# Reading a nanobody interface on a Spiribacter DUF4325 protein

The starting design is a 112-residue nanobody (VHH) modelled against a DUF4325 domain-containing protein from Spiribacter, possibly just one domain of it. Every structure and verdict here comes from computer prediction, with no laboratory measurement behind it.

Target: MTSAIKPEGSDLASRATGAALRESIEQSARDDGLATVDLSGVQTLAESFADEAFGVLALRHGVDWVVEHVEFHGASEAVLTTIARVIDRRYPVEVA

Starting nanobody: EVQLVESGGGLVQAGGSLRLSCVASGITIENLLMAWYRQPPGNERDWVATIWLKWTAYADSVKGRFTVSRDNAKNTLYLQMNSLEPEDTATYYCWDDYHEIWGQGTLVTVSS

The predicted pose of the binder on its target:
């Protein structure tokens, strides 16, 4: 059973704290095969934070890896949308 | 051309169930952030549910009653609506966040 990674604060904005979250995700995936990220209570997720935490994660490992190894819990519509957009920027969906 | 076509709306009694479908063409929806919205008569369009990859989110008013899902082989988004209430009456729209495209809508009327 993996412990959830809960980012501190309701307003996640800096690239430095985004990179720290990414590293925690990578560590949990290495150690436990899964990283659970608790986003309940997050009101504001800046694109810079999201890109560093999740966009770079997808660039490094691919979106399939993120699906396989990462669980998002408690994300609002806005937070989930921001995560999807930064991942798409780094690992684009197919153009029709 | 990218197209989203909703279906499955209709008249249903309170407490009943209904499943809406949104068939996509011109795009593959498997990796896209997709959502359902609804517009009650005379009101603004409200968010209902979002699905992206394996993750979902729901408006508080529908949690536990509605389930969004996707069938990638059929390129179709679904909304299963249970325990329907008269306030669920609305035109339901499928939304593709990547292309910023709405479907045409399907009307759900819940009678008492």
């Amino acid at each position: 059973m993996t412990s959830a990674i809960k980012p501190e604060g309701s307003d996640l904005a800096s690239r430095a704290t985004g990179a720290a979250l990414r590293e925690s995700i990578e560590q949990s995936a290495r150690d436990d095969g899964l990283a659970t990220v608790d986003l309940s209570g997050v009101q504001t997720l800046a694109e810079s934070f999201a890109d560093e935490a999740f966009g770079v994660l997808a660039l490094r490992h691919g979106v399939d890896w993120v699906v396989e190894h990462v669980e998002f819990h408690g994300a609002s519509e806005a937070v989930l949308t921001t995560i999807a957009r930064v991942i798409d920027r780094r690992y684009p969906v197919e153009v029709a | 051309e990218v197209q989203l076509v909703e279906s499955g709306g209709g008249l249903v009694q309170a407490g009943g169930s209904l499943r809406l479908s949104c068939v996509a063409s011109g795009i593959t929806i498997e990796n896209l952030l997709m959502a359902w919205y609804r517009q009650p008569p005379g009101n603004e369009r409200d968010w209902v549910a979002t699905i992206w990859l394996k993750w979902t989110a729901y408006a508080d008013s529908v949690k536990g009653r509605f389930t969004v899902s996707r069938d990638n082989a059929k390129n179709t988004l679904y909304l299963q609506m249970n325990s329907l209430e008269p306030e669920d009456t609305a035109t339901y729209y499928c939304w593709d966040d990547y292309h910023e495209i709405w479907g045409q809508g399907t009307l759900v009327t819940v009678s008492s």

Numbering runs sequentially along each chain, without an antibody scheme. The nanobody's CDR2 sets Trp52, Leu53 and Trp55 against a hydrophobic target surface that includes Val67, Phe72, Leu80 and Ile87, while Lys54 meets the strand carrying Val70 and Glu71. CDR1 and CDR3 lie along the target's Thr81–Asp88 helical stretch and reach its loop residue Val93. Framework Trp47 rests against target Glu77.

Each mutant is built on, and compared with, the incumbent, meaning the best design so far.

## CDR1 and CDR3 along the helix

In CDR1, Leu32 touches target Val93, and Leu33 touches Thr81 and Ala84. What follows from p.Leu32Ala + p.Leu33Ser?

The mutant comes out behind in the prediction. Ala32 makes no consistent contact and Ser33 only grazes Ala84, suggesting that these short side chains leave too much surface uncovered.

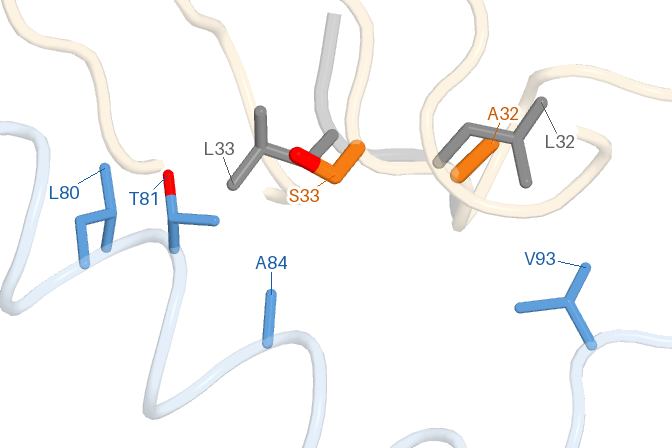
Substitutions p.Leu32Ala + p.Leu33Ser near target Thr81, Ala84 and Val93, with old side chains gray, new ones orange and target residues blue. Each close-up shows one of several predicted models, with close polar atoms joined by dashes; the text follows the consensus of the predictions, so the two can differ.

CDR3's Asp97 forms a salt bridge with target Arg85, while Leu33 covers Thr81 and Ala84. How does p.Leu33Val + p.Asp97His compare?

The two designs finish about level, so the incumbent stays. Val33 only skims the helix, but His97 hydrogen-bonds to target Glu77. Binder Thr50 also reaches Glu77, and Trp55 bonds to the Val70 backbone. Gains and losses may cancel.

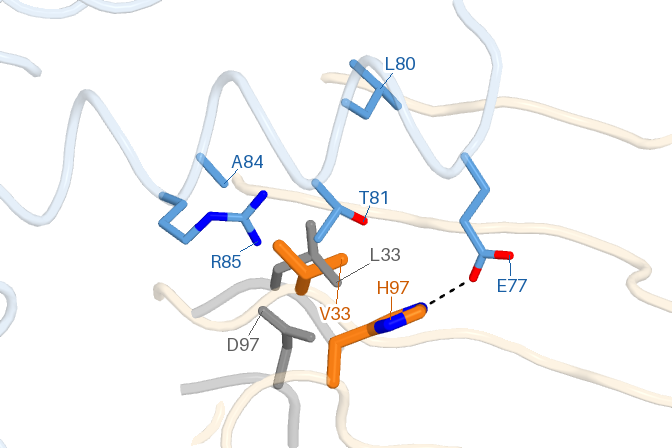
Substitutions p.Leu33Val + p.Asp97His beside target Glu77, Thr81, Ala84 and Arg85.

CDR2's Leu53 rests against target Val67, and CDR3's Tyr98 against Asp88 and Val93. What does p.Leu53Val + p.Tyr98Ser do?

It falls behind. Val53 still reaches Val67, whereas Ser98 has no lasting partner. Losing the ring is the likelier cause, though the substitutions are not separated.

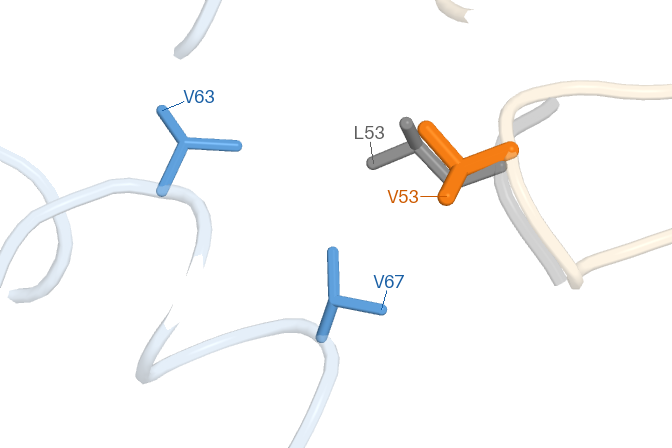
The p.Leu53Val substitution with target Val63 and Val67.

With Tyr98 lying against target Asp88 and Val93, what happens when p.Tyr98Phe removes its hydroxyl?

This mutant comes out ahead and becomes the incumbent. Phe98 leaves Val93 and lies along target Ala84, Arg85 and Asp88. Without a hydroxyl that needs water or a bonding partner, the ring can probably settle closer to the helix.

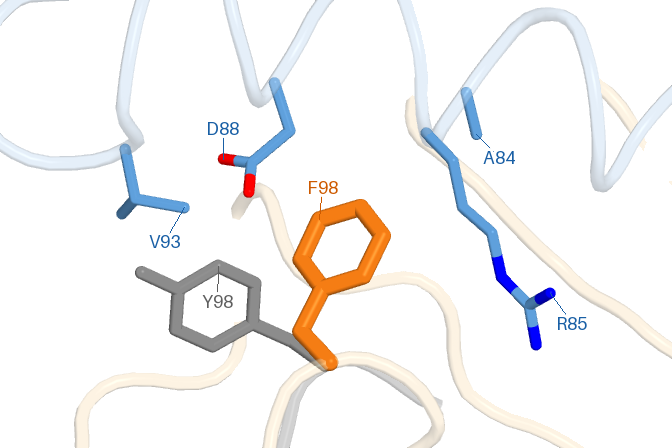
The p.Tyr98Phe substitution among target Ala84, Arg85, Asp88 and Val93.

## CDR2, the edge strand and the helix beside it

Lys54 in CDR2 touches target Val67, hydrogen-bonds to the backbone of Val67 and Val70, and pairs with Glu71. Leu33 covers Thr81 and Ala84. Where does p.Leu33Phe + p.Lys54Leu land?

It lands far behind, and the prediction cannot place the nanobody reliably. Leucine can make none of lysine's polar side-chain bonds, and phenylalanine may crowd the helix, but there are no dependable contacts to apportion blame.

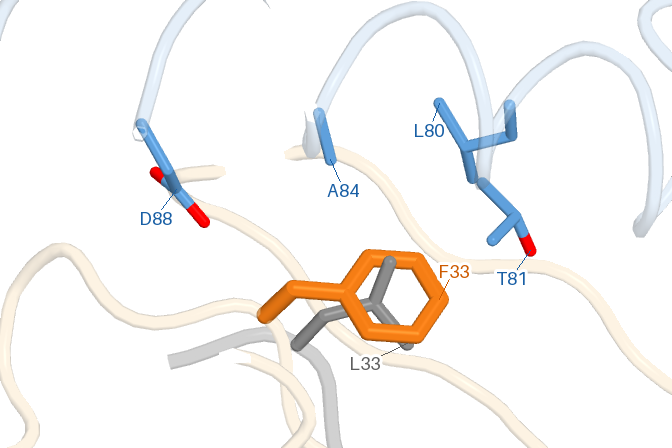
The p.Leu33Phe substitution near target Leu80, Thr81, Ala84 and Asp88.

In the incumbent, CDR2's Trp55 contacts target Val67, Phe72 and Leu80, while Phe98 contacts Ala84, Arg85 and Asp88. How does p.Trp55Tyr + p.Phe98Val fare?

The prediction puts it far behind. Tyr55 keeps Phe72 and Leu80, adds Glu71 and bonds to the Val70 backbone, but leaves Val67. Val98 merely brushes Asp88. The new bond apparently cannot repay the reduced hydrophobic coverage.

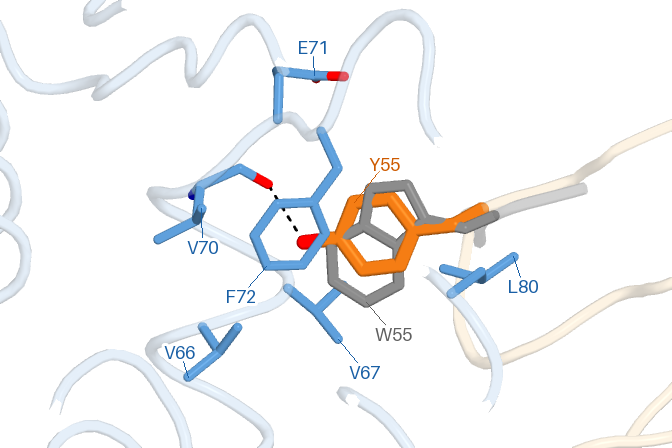
The p.Trp55Tyr substitution beside target Val67, Val70, Glu71, Phe72 and Leu80.

Trp55 spans target Val67, Phe72 and Leu80, and Phe98 lines the helix. What about p.Trp55Met + p.Phe98Tyr?

The mutant trails by a wide margin. Met55 holds only Phe72 and Leu80, Tyr98 returns to Asp88 and Val93, and binder Lys54 loses its bonds to Val70 and Glu71. Besides undoing the earlier gain at 98, the pair may remove an indole that steadies the neighbouring lysine.

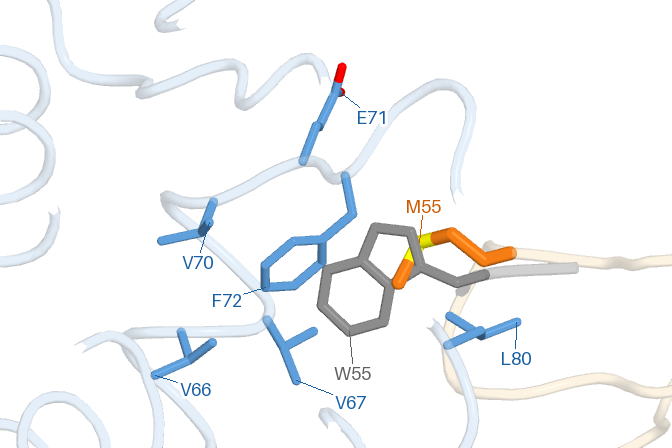
The p.Trp55Met substitution near target Val67, Val70, Glu71, Phe72 and Leu80.

Leu33 and Phe98 both touch target Ala84, with Thr81 and Asp88 on either side. What results from p.Leu33Lys + p.Phe98Ile?

The design drops far behind. Lys33 forms a salt bridge with target Glu77 and a hydrogen bond with Thr81, but Ile98 only glances off Val95, and binder Asp97 loses Arg85. New polar bonds seem a poor exchange for nonpolar cover over the helix.

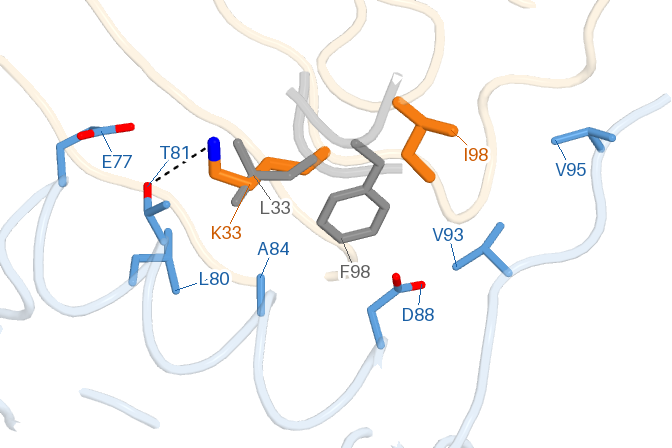
Substitutions p.Leu33Lys + p.Phe98Ile with target Glu77, Thr81, Ala84, Asp88 and Val95.

## Around target Ala75 and Glu77

CDR2's Ala57 touches target Glu77, and Asp97 pairs with Arg85. What is the effect of p.Ala57Ser + p.Asp97Tyr?

The mutant moves ahead, and both substitutions enter the incumbent. Ser57 hydrogen-bonds to the target's Ala75 backbone, while Tyr97 bonds to Glu77 and leans on Thr81. These contacts plausibly outweigh the lost salt bridge and the departure of binder Trp52 and Trp55 from Leu80, though neither substitution can claim the gain alone.

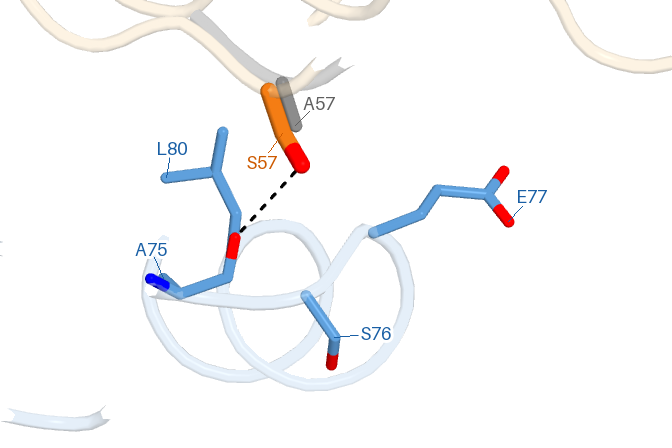
The p.Ala57Ser substitution beside target Ala75, Ser76, Glu77 and Leu80.

Tyr97 now engages target Glu77 and Thr81, and Phe98 touches Ala84 and Asp88. How does p.Tyr97Phe + p.Phe98Arg perform?

It comes out far behind. Arg98 gains a salt bridge with Asp88 and contact with Val93, but leaves Ala84. Phe97 cannot hydrogen-bond to Glu77, and binder Ser57 loses Ala75. One exposed charge pair probably cannot replace these anchors.

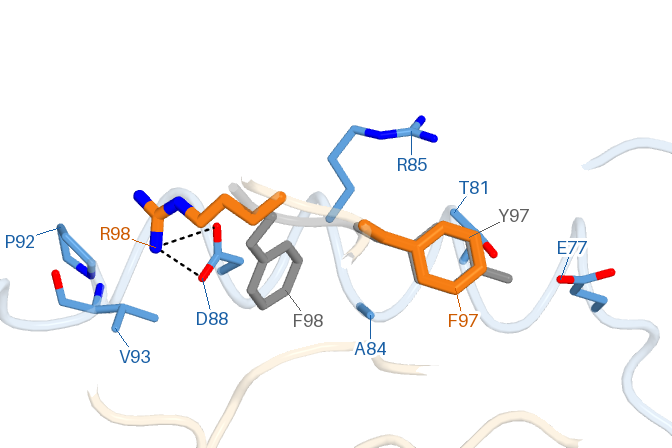
Substitutions p.Tyr97Phe + p.Phe98Arg near target Glu77, Thr81, Ala84, Asp88 and Val93.

Ser57 bonds to the target backbone at Ala75. What does p.Ser57Trp bring?

The prediction shows a large setback. Trp57 reaches target Leu80, but the backbone bond disappears and binder Trp55 loses Val66 and Val67. The bulky ring likely shifts CDR2 out of position.

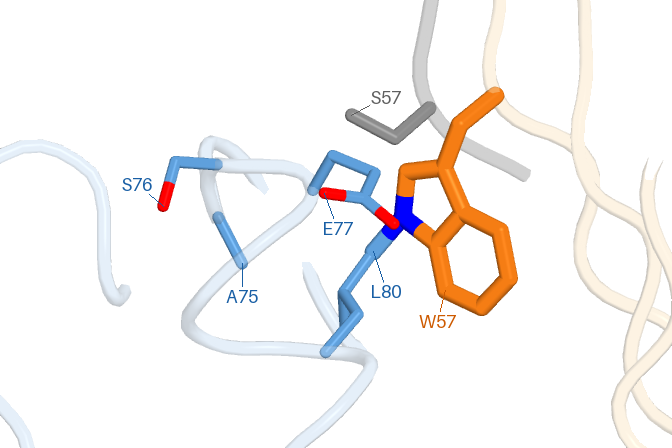
The p.Ser57Trp substitution by target Ala75, Ser76, Glu77 and Leu80.

## From the Val67 patch to the Val93 loop

Leu32 now only grazes target Val93, while Lys54 engages Val67, Val70 and Glu71. How does p.Leu32Lys + p.Lys54Arg turn out?

The incumbent stays ahead. Lys32 contacts Val93, and Arg54 preserves the backbone bonds and salt bridge but no longer nestles against Val67. Binder Asn31 also loses Val93, and Phe98 loses Ala84. Matching the charge may not preserve the fit, although either substitution could be responsible.

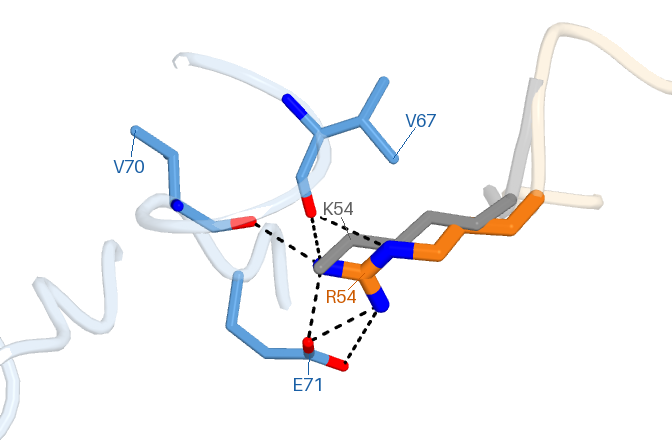
The p.Lys54Arg substitution facing target Val67, Val70 and Glu71.

Leu33 covers target Thr81 and Ala84, and Tyr97 holds Glu77 and Thr81. Where does p.Leu33Tyr + p.Tyr97Glu finish?

It finishes far behind. Tyr33 keeps leucine's contacts and bonds to Glu77 and Thr81, while Glu97 pairs with Arg85. However, binder Trp55 loses Val66 and Val67, and Ser57 loses Ala75. The local gains seem to come at the cost of CDR2's seating.

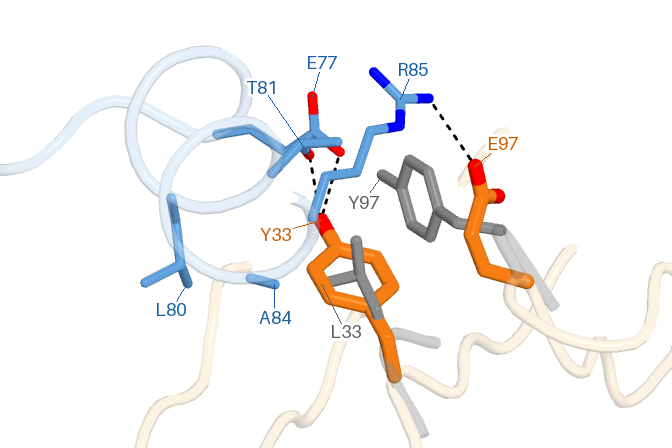
Substitutions p.Leu33Tyr + p.Tyr97Glu along target Glu77, Thr81, Ala84 and Arg85.

CDR2's Trp52 lies across target Ile83, Ala84 and Ile87. What changes with p.Trp52Leu?

The mutant comes out behind. Leu52 retains Ile83 and Ala84 but misses Ile87, even as binder Trp55 gains contacts with Val70 and Glu71. Leucine probably lacks the breadth to cover this patch.

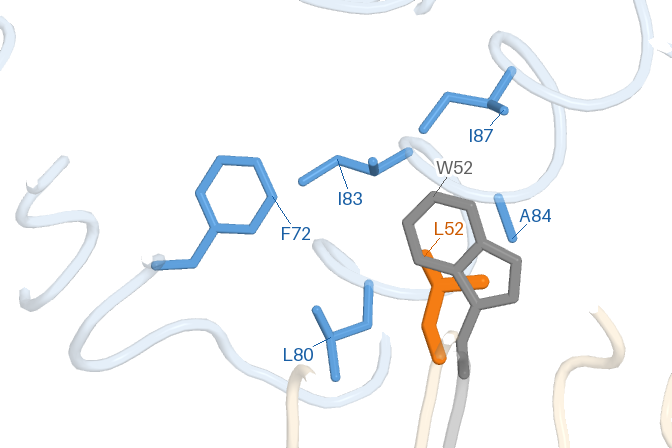
The p.Trp52Leu substitution against target Ile83, Ala84 and Ile87.

Tyr97 hydrogen-bonds to target Glu77 and touches Thr81. How does p.Tyr97His compare?

Histidine puts the design behind. His97 keeps the Glu77 bond but loses Thr81, suggesting that tyrosine's size and reach matter as well as its ability to donate a hydrogen bond.

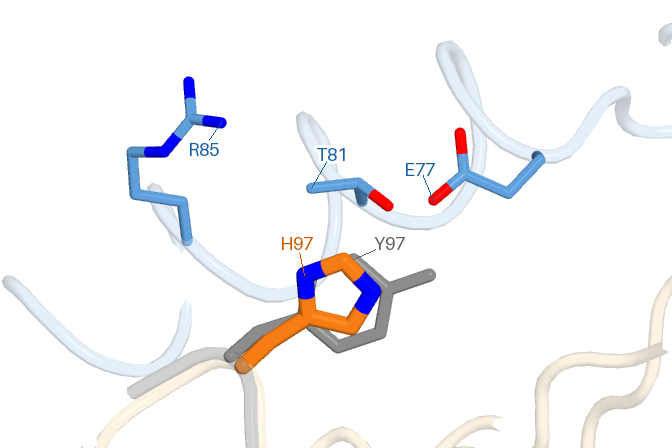
The p.Tyr97His substitution with target Glu77, Thr81 and Arg85.

Leu32 skims target Val93, and Tyr97 engages Glu77 and Thr81. What comes of p.Leu32Phe + p.Tyr97Phe?

The mutant ends far behind. Phe32 sits against Val93 and Phe97 keeps Thr81, but the Glu77 bond is gone. Both Phe97 mutants fare poorly, which points to the missing hydroxyl, although each carries a second substitution.

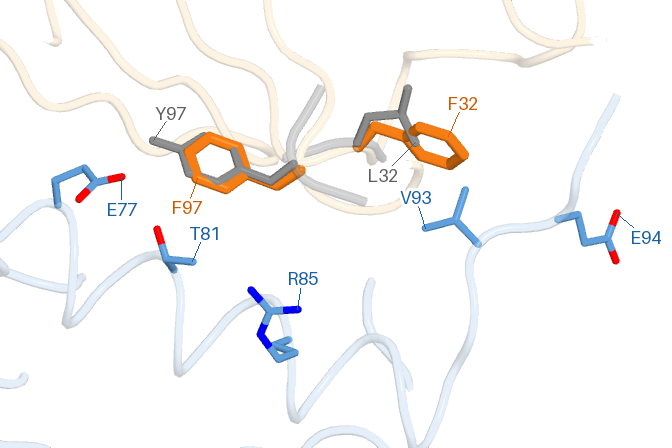
Substitutions p.Leu32Phe + p.Tyr97Phe near target Glu77, Thr81 and Val93.

CDR1's Asn31 touches target Val93, while Trp52 covers Ile83, Ala84 and Ile87. What does p.Asn31Arg + p.Trp52Phe do?

It comes out ahead and replaces the incumbent. Arg31 spans Val63 and Val93, and Phe52 covers Leu80, Ala84 and Ile87. Binder Leu53 gains Val63 and Trp55 bonds to the Val70 backbone, though Tyr97 leaves Thr81. A longer arm and a smaller ring may seat the loops better, but their shares are unresolved.

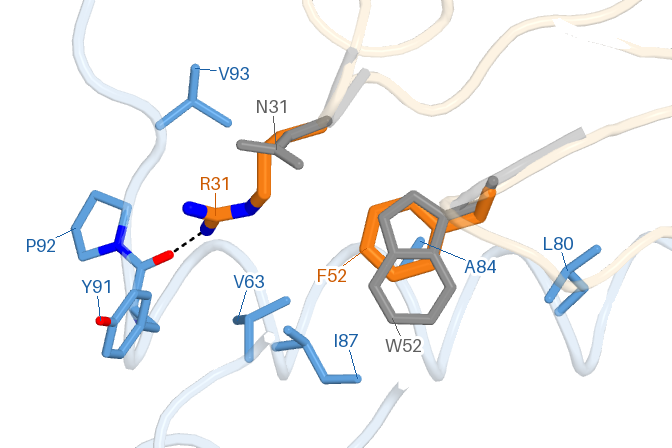
Substitutions p.Asn31Arg + p.Trp52Phe among target Val63, Leu80, Ala84, Ile87 and Val93.

Leu33 touches target Thr81 and Ala84, beside Phe52 on Leu80, Ala84 and Ile87. How does p.Leu33Phe + p.Phe52Met fare?

The prediction leaves it far behind. Phe33 keeps leucine's partners and Arg31 gains a salt bridge with target Asp88, but Met52 and binder Thr50 both lose Leu80, and Leu53 loses Val63. Crowding at 33, the missing ring at 52, or both could be responsible.

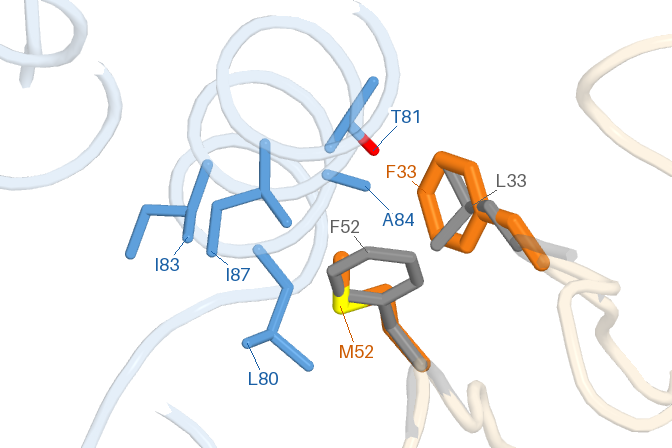
Substitutions p.Leu33Phe + p.Phe52Met beside target Leu80, Thr81, Ala84 and Ile87.

## What the target wants from a binder

The best design carries p.Asn31Arg + p.Trp52Phe + p.Ala57Ser + p.Asp97Tyr + p.Tyr98Phe. It comes out far ahead of the start, with a confidently predicted interface.

Best nanobody: EVQLVESGGGLVQAGGSLRLSCVASGITIERLLMAWYRQPPGNERDWVATIFLKWTSYADSVKGRFTVSRDNAKNTLYLQMNSLEPEDTATYYCWDYFHEIWGQGTLVTVSS

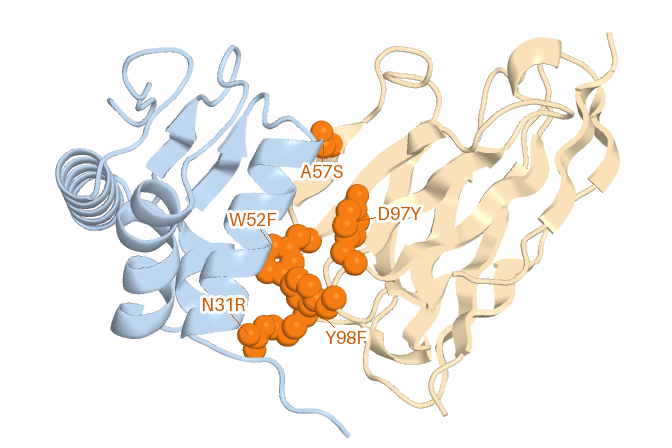
The whole final complex, with the target pale blue, the binder pale orange and side chains that differ from the start as orange spheres.

The predictions favor broad nonpolar coverage from the binder: an aromatic ring at 52 over target Leu80, Ala84 and Ile87, Trp55 against Val66, Val67 and Phe72, and Phe98 along Ala84 and Asp88. Leu33 suits the Thr81–Ala84 surface, while Leu53 and the long Arg31 reach Val63.

Around this core they favor well-placed polar groups: binder Lys54 at the target's Val67 and Val70 backbone and Glu71, a small Ser57 at the Ala75 and Glu77 backbone, and Tyr97 bonding to the Glu77 side chain.

They discourage bulk at 57 and nonaromatic residues at 52. With less certainty, because those substitutions come in pairs, they also discourage large or charged residues at 33, replacing Lys54 or Trp55, removing the hydroxyl from Tyr97 and giving up the ring at 98. Above all, they argue against gaining a salt bridge at the expense of hydrophobic fit or backbone hydrogen bonds.